# Side-chain swaps in a nanobody designed against L-malyl-CoA/beta-methylmalyl-CoA lyase

The target was L-malyl-CoA/beta-methylmalyl-CoA lyase (citE1) from Haloarcula marismortui. The modelled site spanned helices, strands and loops, and mixed aromatic and aliphatic surfaces with polar and charged side chains.

Target sequence: MTRLCRTFQTAPAAIPNDNSAKFLVSGLTSKGFQAPDWLVPDIEDGTAPSMKDEAVDNIIEHIPDHADDFAGDILPRVEWAYDDANARERGIEQVTRLAEAVGEELDGFVFPKVGRLDDVRDAAGVIADAERDAGLPEGTLEMAIILETAPGRSDLREICQYATDSRLSGLVFGPVDYTAELGGRTLDGERPRWDGLLEALSNETSAADIVAIGGPFDQLFHERAGVTYYNAEGYADQVAYEATIGIDGSWSLHPKQTEQANRIHMPTVEEMERDLHKIESFNEAKREGTGAVVVDGQMVDEATYKNFANTVKTVRAIDETHPAQTEAYYDDDLLARARDVELIFG

Starting binder, a 125-residue nanobody (VHH): QVQLVESGGGMVQPGGSLRLSCAASGFTFSSYEMSWVRRAPGKGPEWVSYISESGGSTSYADSVKGRFTISRDNAKNTLYLQMNSLKPEDTALYYCARGFTWYYRGTYRYGMDVWGQGTQVTVSS

Co-folded model of the target and the binder:
């Protein structure tokens, strides 16, 4: 089954504000194209050290009020670090509390700063213990990890192979902590490019049939003529690059980023019309006993058909979770064709 | 389509008053913080005033504090700027701007993502 994750939106679970759950609740109540596929209530780097307990309390308080109306998945990011026993202890406590209180409403957890494969197995064990203690069926809660350490990068292949028969369903790139661990520097304002890492991430997660998610874009603002405004172009450029190299989803720090990433990861109307036409023409030719088919000057065979089928599978996955988005994005006739067409190869 | 349309500008003598309005459409107005920004002839933009989603929190640039009052009517999707005791230095094109907030790694940030076309205010003796 295709795992939908165009957007991985972290939302601070507590902030220093009279309404400390402001961003958590905003994420839970998002509408239209601002609704993320994965909402990540953030106890870790999104929440100040003095507010971690309040972040957990806010999740327990607000998730039950909103989870039935939230179409996507909810995976809190807990504290963790392969090389920090105190962070691991706090993370264990957070998973335990959340699984007990709201485990039926959650879809899983996100673990930051994981190390080698053994550390990933330890994190999965924390979830398994929490499920047992909370009386949840084994495998109820999935796991995503943030690839942001040198040891984690070194074991990337082994970690993805482990995912094949485990609760691990996604890997997320964390460029800020990764750069810092390697001792990387920003010179002349230029940020490190991790294109090679992102390509390896796309390759190894595809081999394991799990999702790959790009890193955050924290330059939400830029200044022009002395005024600070939203950097829509910068984010769109990063998301477009991620999509072109086969990264499945994008990290979002705000609903405006979520809207952009959701739209960019949608098959376009042109792509859908083109690929549906080729699928429909091939299916008709096969029913009539014709083998290979030329459609609009292109030979369509099993290999090329699968490329066209991926477009339809993507739209169907979005449609199942967010029918309001697909109904707003595609006209009724086009969407009906995508819903109905038989995928002979896929 | 998100749209902000300013009105209420004009010519006024020093010491006079004007009230600017900004009509918002295409988004849930009450969910957004709003600002006024101005651009004087030959100068860059200058932030003037801010108001929170509910209208419960406001702030002002030092140059206008005590003379200007920002307000909003969420039922009418309208932002206001009451300008009193106007000075020649207040002559500018005044813009309504939609804000958004962001919190990441211990930092609470405010930016602006949608702008109107502006309304001209001219204060001359």
């Amino acid at each position: 089954m295709t795992r939908l994750c165009r957007t991985f939106q972290t939302a601070p679970a507590a902030i220093p504000n009279d309404n400390s759950a402001k961003f958590l609740v905003s994420g839970l109540t998002s509408k239209g194209f601002q609704a993320p596929d994965w909402l990540v209530p953030d106890i870790e780097d999104g929440t100040a050290p003095s507010m971690k307990d309040e972040a957990v309390d806010n999740i327990i308080e607000h998730i039950p009020d909103h989870a039935d109306d939230f179409a996507g998945d909810i995976l809190p990011r807990v504290e963790w670090a392969y090389d920090d026993a105190n962070a691991r202890e706090r993370g264990i406590e957070q998973v335990t509390r959340l699984a007990e209180a709201v485990g039926e409403e959650l879809d899983g957890f996100v673990f930051p700063k994981v190390g080698r494969l053994d550390d990933v197995r330890d994190a999965a064990g924390v979830i398994a213990d929490a499920e047992r203690d909370a009386g949840l069926p084994e495998g109820t809660l999935e796991m995503a990890i943030i690839l942001e350490t040198a040891p984690g990068r070194s074991d990337l292949r082994e970690i993805c192979q482990y995912a094949t028969d485990s609760r691990l369903s996604g890997l997320v790139f964390g460029p800020v902590d990764y750069t810092a661990e390697l001792g990387g520097r920003t010179l002349d304002g230029e940020r490190p490019r991790w294109d090679g890492l992102l390509e390896a991430l796309s390759n190894e997660t595809s081999a394991a049939d799990i999702v790959a998610i790009g890193g955050p874009f924290d330059q939400l603002f830029h200044e022009r003529a002395g005024v600070t405004y939203y950097n829509a172009e910068g984010y769109a450029d990063q998301v477009a690059y991620e999509a072109t190299i086969g990264i499945d989803g994008s990290w979002s720090l705000h609903p405006k980023q979520t809207e952009q990433a959701n739209r960019i990861h949608m098959p376009t109307v042109e792509e859908m019309e083109r690929d549906l036409h080729k699928i429909e023409s091939f299916n008709e030719a096969k029913r009539e006993g014709t083998g290979a088919v030329v459609v609009d000057g292109q030979m369509v065979d099993e290999a090329t058909y699968k490329n066209f089928a991926n477009t339809v599978k993507t739209v169907r996955a979005i449609d199942e979770t967010h029918p309001a988005q697909t109904e707003a994005y595609y006209d009724d006739d086009l969407l009906a064709r995508a819903r109905d067409v038989e995928l002979i190869f896929g | 389509q998100v749209q902000l349309v300013e009105s209420g500008g004009g010519m006024v003598q020093p010491g006079g008053s004007l009230r600017l309005s900004c009509a918002a459409s295409g988004f849930t107005f009450s969910s957004y913080e709003m600002s006024w920004v101005r651009r004087a002839p030959g100068k860059g933009p200058e932030w003037v005033s801010y108001i929170s989603e509910s209208g419960g929190s406001t702030s002002y640039a030092d140059s206008v504090k005590g003379r200007f009052t920002i307000s909003r009517d969420n039922a009418k999707n309208t932002l206001y700027l009451q300008m009193n005791s106007l000075k020649p230095e207040d002559t500018a094109l005044y813009y309504c701007a939609r804000g958004f907030t962001w919190y990441y790694r211990g930092t609470y940030r405010y930016g602006m993502d949608v702008w109107g076309q502006g309304t001209q205010v001219t204060v001359s003796s």

Residues are numbered sequentially along each chain, not by an antibody scheme. At the start, most contacts came from the binder's third complementarity-determining region (CDR3), whose aromatic residues lay against target residues including Phe23, Leu220, Phe221, Tyr230 and His254. Each candidate was made from the incumbent, the best design up to that point. All structures and binding effects described here were computed, and none has been confirmed by measurement.

## M112N and D113E

Together, M112N and D113E probably made no difference to predicted binding. In CDR3, Met112 had formed backbone-to-backbone hydrogen bonds with target strand residues Thr228 and Tyr230. Asn112 kept the Thr228 pairing, lost that with Tyr230 and bonded to the backbone of target Gly226. The longer Glu113 retained the salt bridge that aspartate had made with target Lys256. Gains and losses may have balanced, and neither swap was kept.

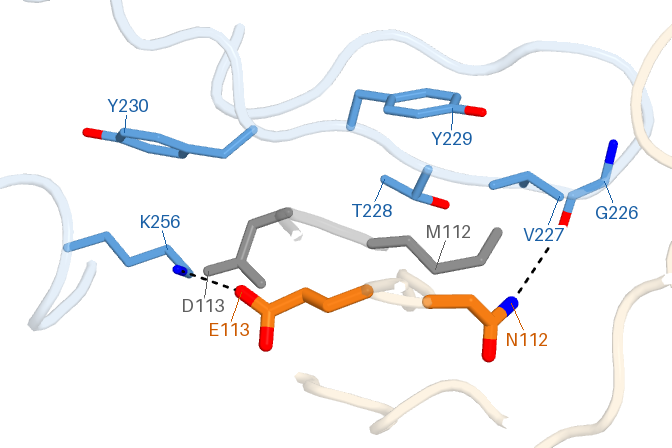
M112N and D113E beside target Gly226, Thr228, Tyr230 and Lys256, with old side chains gray, new ones orange and target residues blue. These views use one predicted model apiece and draw its polar contacts as dashes; some don't hold up in repeat predictions, and the text doesn't count them.

## Y104L and M112E

The Y104L/M112E candidate was predicted, with some doubt, to bind less avidly than the incumbent. In CDR3, Tyr104 had rested against target Asp218 and Leu253, whereas the smaller leucine reached only Leu253. Glu112 paired with the backbone of target Thr228 but no longer with Tyr230. The previous candidate had lost that same pairing without evident cost, so the missing ring or the added negative charge seemed a likelier cause. The starting design remained the incumbent.

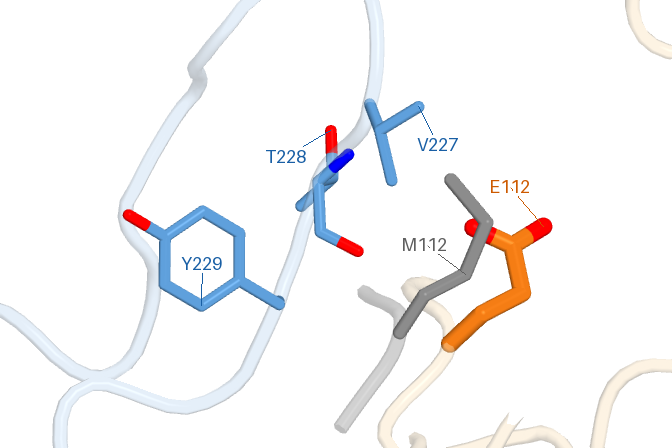
M112E beside target Val227, Thr228 and Tyr229.

## T101Y and W102V

With T101Y and W102V, the predicted grip on the target was far tighter than before. In CDR3, Thr101 had made a backbone hydrogen bond to target His254, while Tyr101 only grazed that residue and target Phe23. Val102 preserved tryptophan's contacts with target Leu220 and His254 but gave up Phe221.

These local losses did not explain the gain. Further along the loop, however, binder Tyr108 now lay against target Pro16 and bonded to its backbone, and binder Arg109 reached target Leu220. Removing the bulky indole may have let the loop settle differently, although neither swap was tested alone. Both were carried forward.

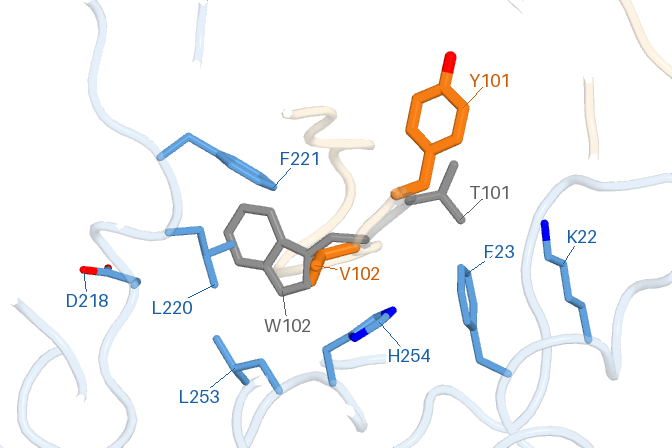
T101Y and W102V among target Phe23, Leu220, Phe221 and His254.

## R105M, Y108M and G111T

Compared with the incumbent, the combination of R105M, Y108M and G111T was predicted to reduce affinity. All three lay in CDR3. Arg105 had formed salt bridges with target Asp45 and Asp177 and leaned on Val176, which the neutral methionine merely brushed. Met108 contacted target Phe23 instead of Ile15 and Pro16, and lost the hydrogen bond to the Pro16 backbone. Thr111 added packing against target Phe221 and Tyr230 and a bond to the latter's backbone, apparently too little to compensate. The swaps were discarded.

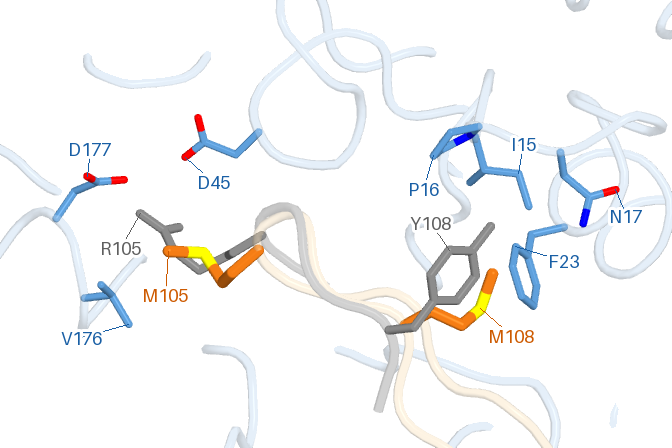
R105M and Y108M with target Ile15, Pro16, Phe23, Asp45, Val176 and Asp177.

## V5Q and S59Y

For V5Q with S59Y, the computed call was no difference. Neither framework position 5 nor CDR2 position 59 touched the target consistently, before or after. Elsewhere, binder Tyr101 engaged target Lys22 and Phe23, while salt bridges disappeared between binder Glu33 and target Lys22 and between binder Arg105 and target Asp45 and Asp177. Those bridges therefore appeared replaceable. The incumbent was retained.

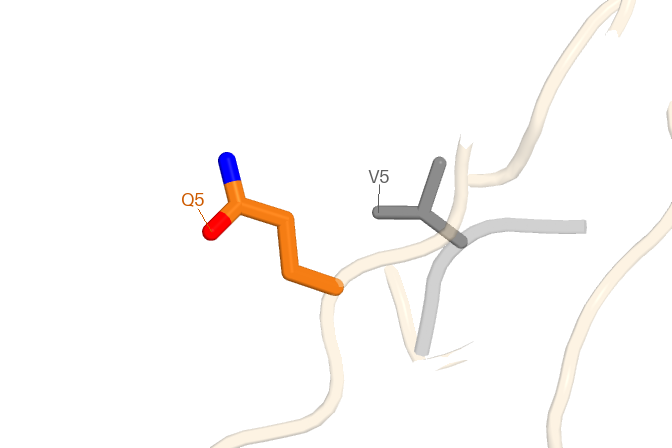
V5Q, with no target residue near enough to be drawn.

## P45R and S59Y

Versus the incumbent, the P45R/S59Y candidate was predicted to be an equally good binder. Framework Pro45 had sat against target Ala225 and Val227, and arginine exchanged this nonpolar contact for a hydrogen bond to target Tyr229, perhaps an even trade. Binder Tyr59 again made no lasting contact. Neither swap was adopted.

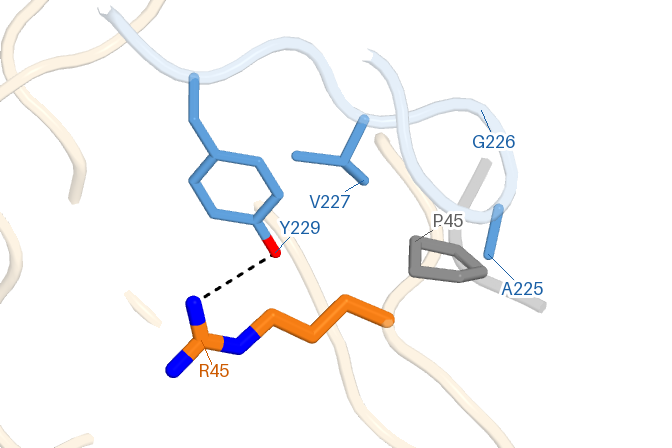
P45R beside target Ala225, Gly226, Val227 and Tyr229.

## S31Q and Y32W

The CDR1 swaps S31Q and Y32W improved predicted binding. Tyr32 had only skimmed target Gln34, whereas Trp32 settled against target His254, a residue also contacted by CDR3. Position 31 had no stable partner as either serine or glutamine. The broader aromatic ring plausibly extended the packing around that histidine, though its effect was not isolated. Both swaps entered the incumbent.

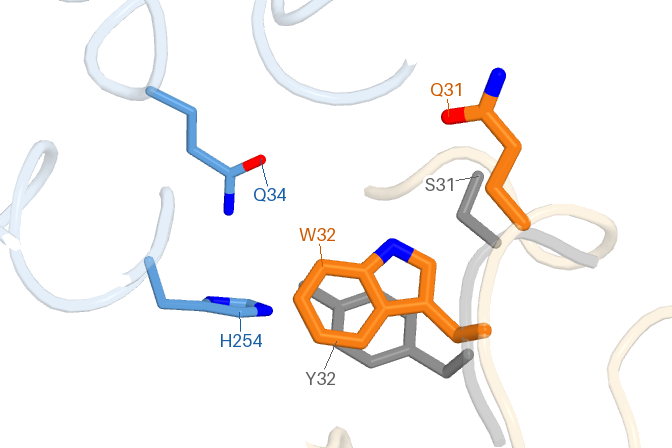
S31Q and Y32W with target Gln34 and His254.

## Q31R and L93V

The Q31R/L93V candidate was expected to bind about as well as the incumbent. In CDR1, Arg31 formed a hydrogen bond to target Thr29 that glutamine had not made, while framework position 93 had no steady contact with either side chain. The new bond may have been worth little, or the framework swap may have offset it. The pair was not kept.

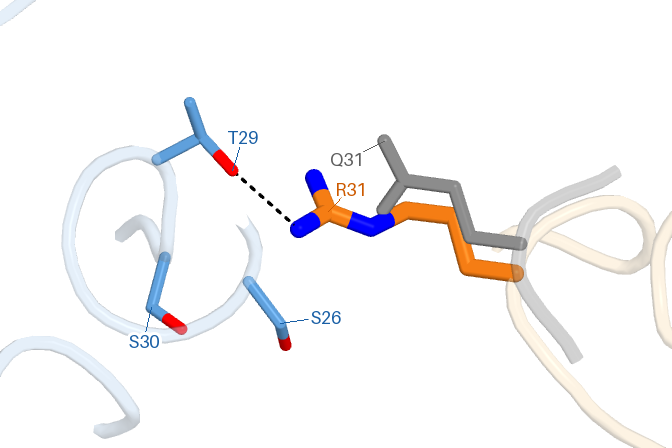
Q31R beside target Ser26, Thr29 and Ser30.

## D113W

The modelled grip of the D113W candidate was looser than before. In CDR3, Asp113 had lain against target Tyr230 and Lys256 and formed a salt bridge with the lysine. Tryptophan touched target Tyr230, Ala232 and Gln260 but could not pair with a charge. Binder Glu33 and Glu53 also lost their salt bridges to target Lys22. Added surface seemed a poor substitute for an acid here, perhaps because binder Arg98 had placed a positive charge near target Lys256 from the start. Asp113 was retained.

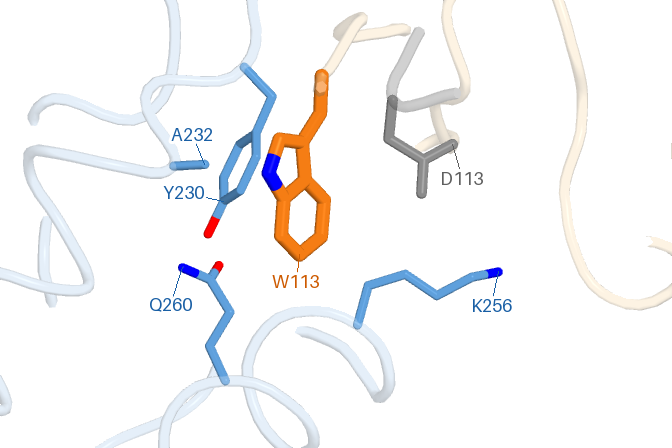
D113W among target Tyr230, Ala232, Lys256 and Gln260.

## Y101T and R109K

Compared with the incumbent, Y101T with R109K was predicted to enhance affinity. In CDR3, the restored Thr101 brushed target Phe23 and His254 as tyrosine had, and Lys109 rested on target Phe221 as arginine had. Binder Glu33 lost its salt bridge to target Lys22. The contacts did not explain the improvement, but the result suggested that tyrosine at 101 was dispensable. Both swaps were carried forward.

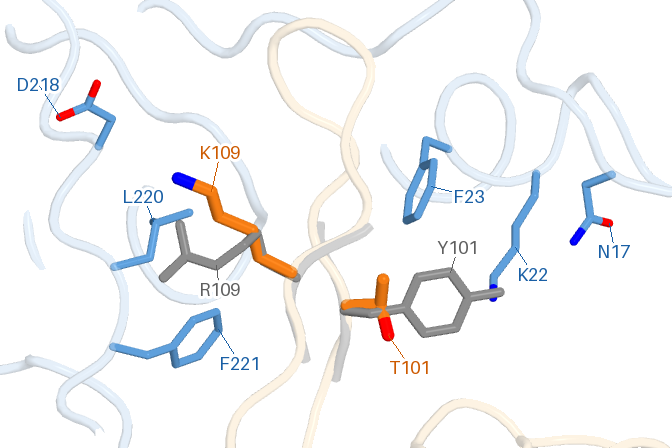
Y101T and R109K with target Lys22, Phe23, Leu220 and Phe221.

## K109F

For K109F, the prediction was no difference. Phenylalanine kept this CDR3 position against target Phe221 and extended its contact to Leu220. The hydrocarbon portion of lysine may already have supplied the useful packing, leaving little for a ring to add. Lys109 stayed in the incumbent.

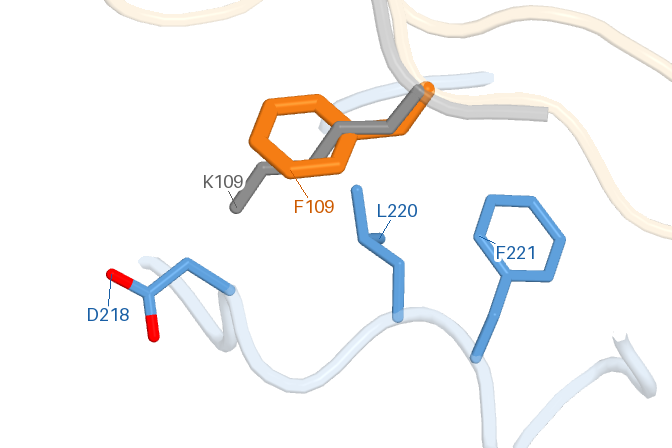
K109F beside target Asp218, Leu220 and Phe221.

## Q31R

Versus the incumbent, the Q31R candidate was predicted to be the stronger binder. Where CDR1 Gln31 had lacked a steady partner, arginine hydrogen-bonded to target Ser26, Thr29 and Ser30 and to the Ser26 backbone. Its long side chain ends in a group rich in hydrogen-bond donors, which suits a cluster of hydroxyls.

The same swap had earlier reached only target Thr29 and brought no gain. That candidate also carried L93V and differed at positions 101 and 109, so the benefit apparently depended on context. Arg31 was adopted.

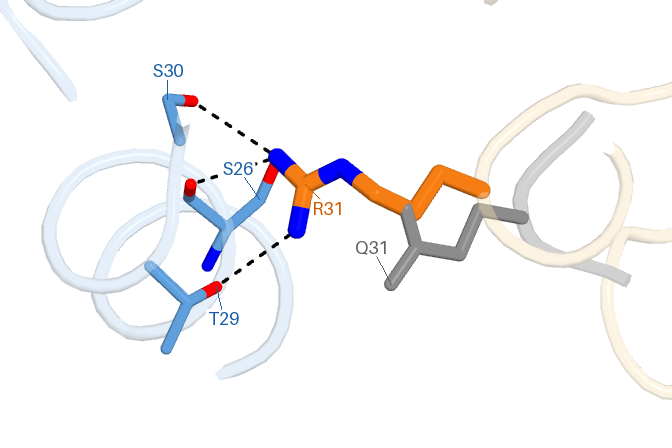
Q31R with target Ser26, Thr29 and Ser30.

## Y104R

Y104R probably made no difference to predicted binding. In CDR3, Tyr104 had hydrogen-bonded to target Asp218 and packed against both it and Leu253. Arginine formed a salt bridge with that aspartate and kept the leucine contact, seemingly an equivalent arrangement. Binder Arg105 also regained salt bridges with target Asp45 and Asp177, without net benefit. Tyr104 was retained.

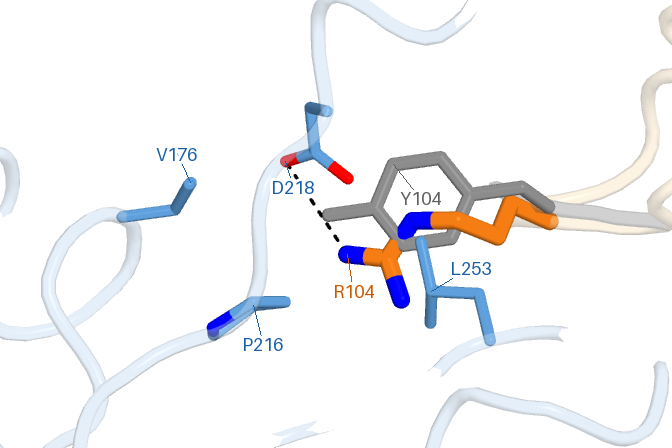
Y104R among target Val176, Pro216, Asp218 and Leu253.

## R105Y

The R105Y candidate was expected to bind about as avidly as the incumbent. In the incumbent, CDR3 Arg105 made only glancing contact with target Val176, and tyrosine was similarly marginal against target Asp45 and Val176. There was presumably little to gain or lose, and the swap was not kept.

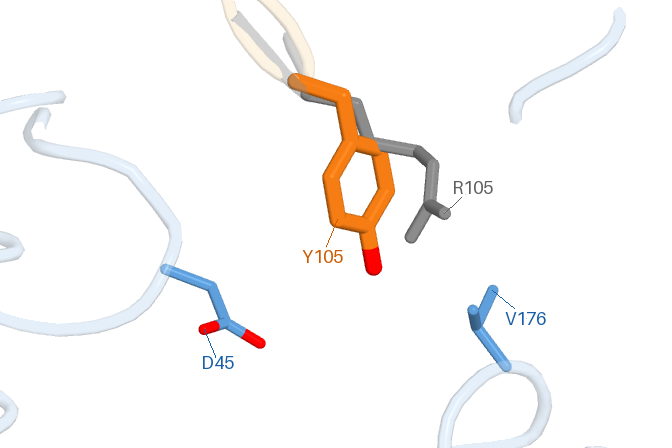
R105Y beside target Asp45 and Val176.

## The design carrying S31R, Y32W, W102V and R109K

The best design overall was the candidate produced by the lone Q31R swap. It differed from the start by S31R, Y32W, W102V and R109K, was predicted to bind far better, and had a confidently modelled interface.

Final sequence: QVQLVESGGGMVQPGGSLRLSCAASGFTFSRWEMSWVRRAPGKGPEWVSYISESGGSTSYADSVKGRFTISRDNAKNTLYLQMNSLKPEDTALYYCARGFTVYYRGTYKYGMDVWGQGTQVTVSS

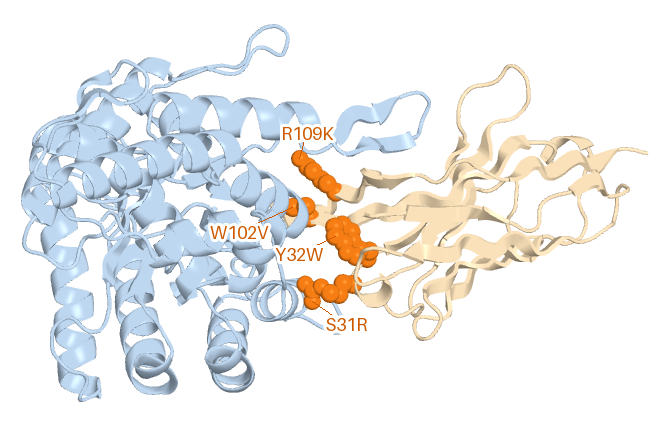
The final complex, with the target pale blue, the binder pale orange and side chains that differ from the start as orange spheres.

## What the predictions favored

The predictions favored a largely aromatic CDR3 surface. Binder Phe100 covered target Phe221, Tyr230, His254 and Lys256, while binder Tyr103 and Tyr108 shared the patch around target Ile15 and Pro16. The backbone of binder Met112 paired with target Thr228 and Tyr230, and framework Pro45 and Trp115 met target Val227. Binder Phe100, Tyr103 and Trp115 were never swapped, so their roles rested on contacts alone.

In CDR1, the preferred side chains were arginine at 31, facing the target's hydroxyl cluster, and tryptophan at 32, against target His254. In CDR3, the best design had compact residues at 101 and 102, although these, like Trp32, were tested only in paired swaps. An acid was favored at binder position 113, opposite target Lys256, and binder Glu53 similarly paired with target Lys22. Binder position 104 accepted tyrosine or arginine, each able to bond with target Asp218 while touching Leu253, and positions 105 and 109 tolerated either a basic or an aromatic side chain.

The predictions argued most directly against replacing binder Asp113 with a bulky neutral residue. Less directly, since other swaps were involved, they discouraged giving up Tyr108 and, more tentatively, placing a purely aliphatic side chain at 104.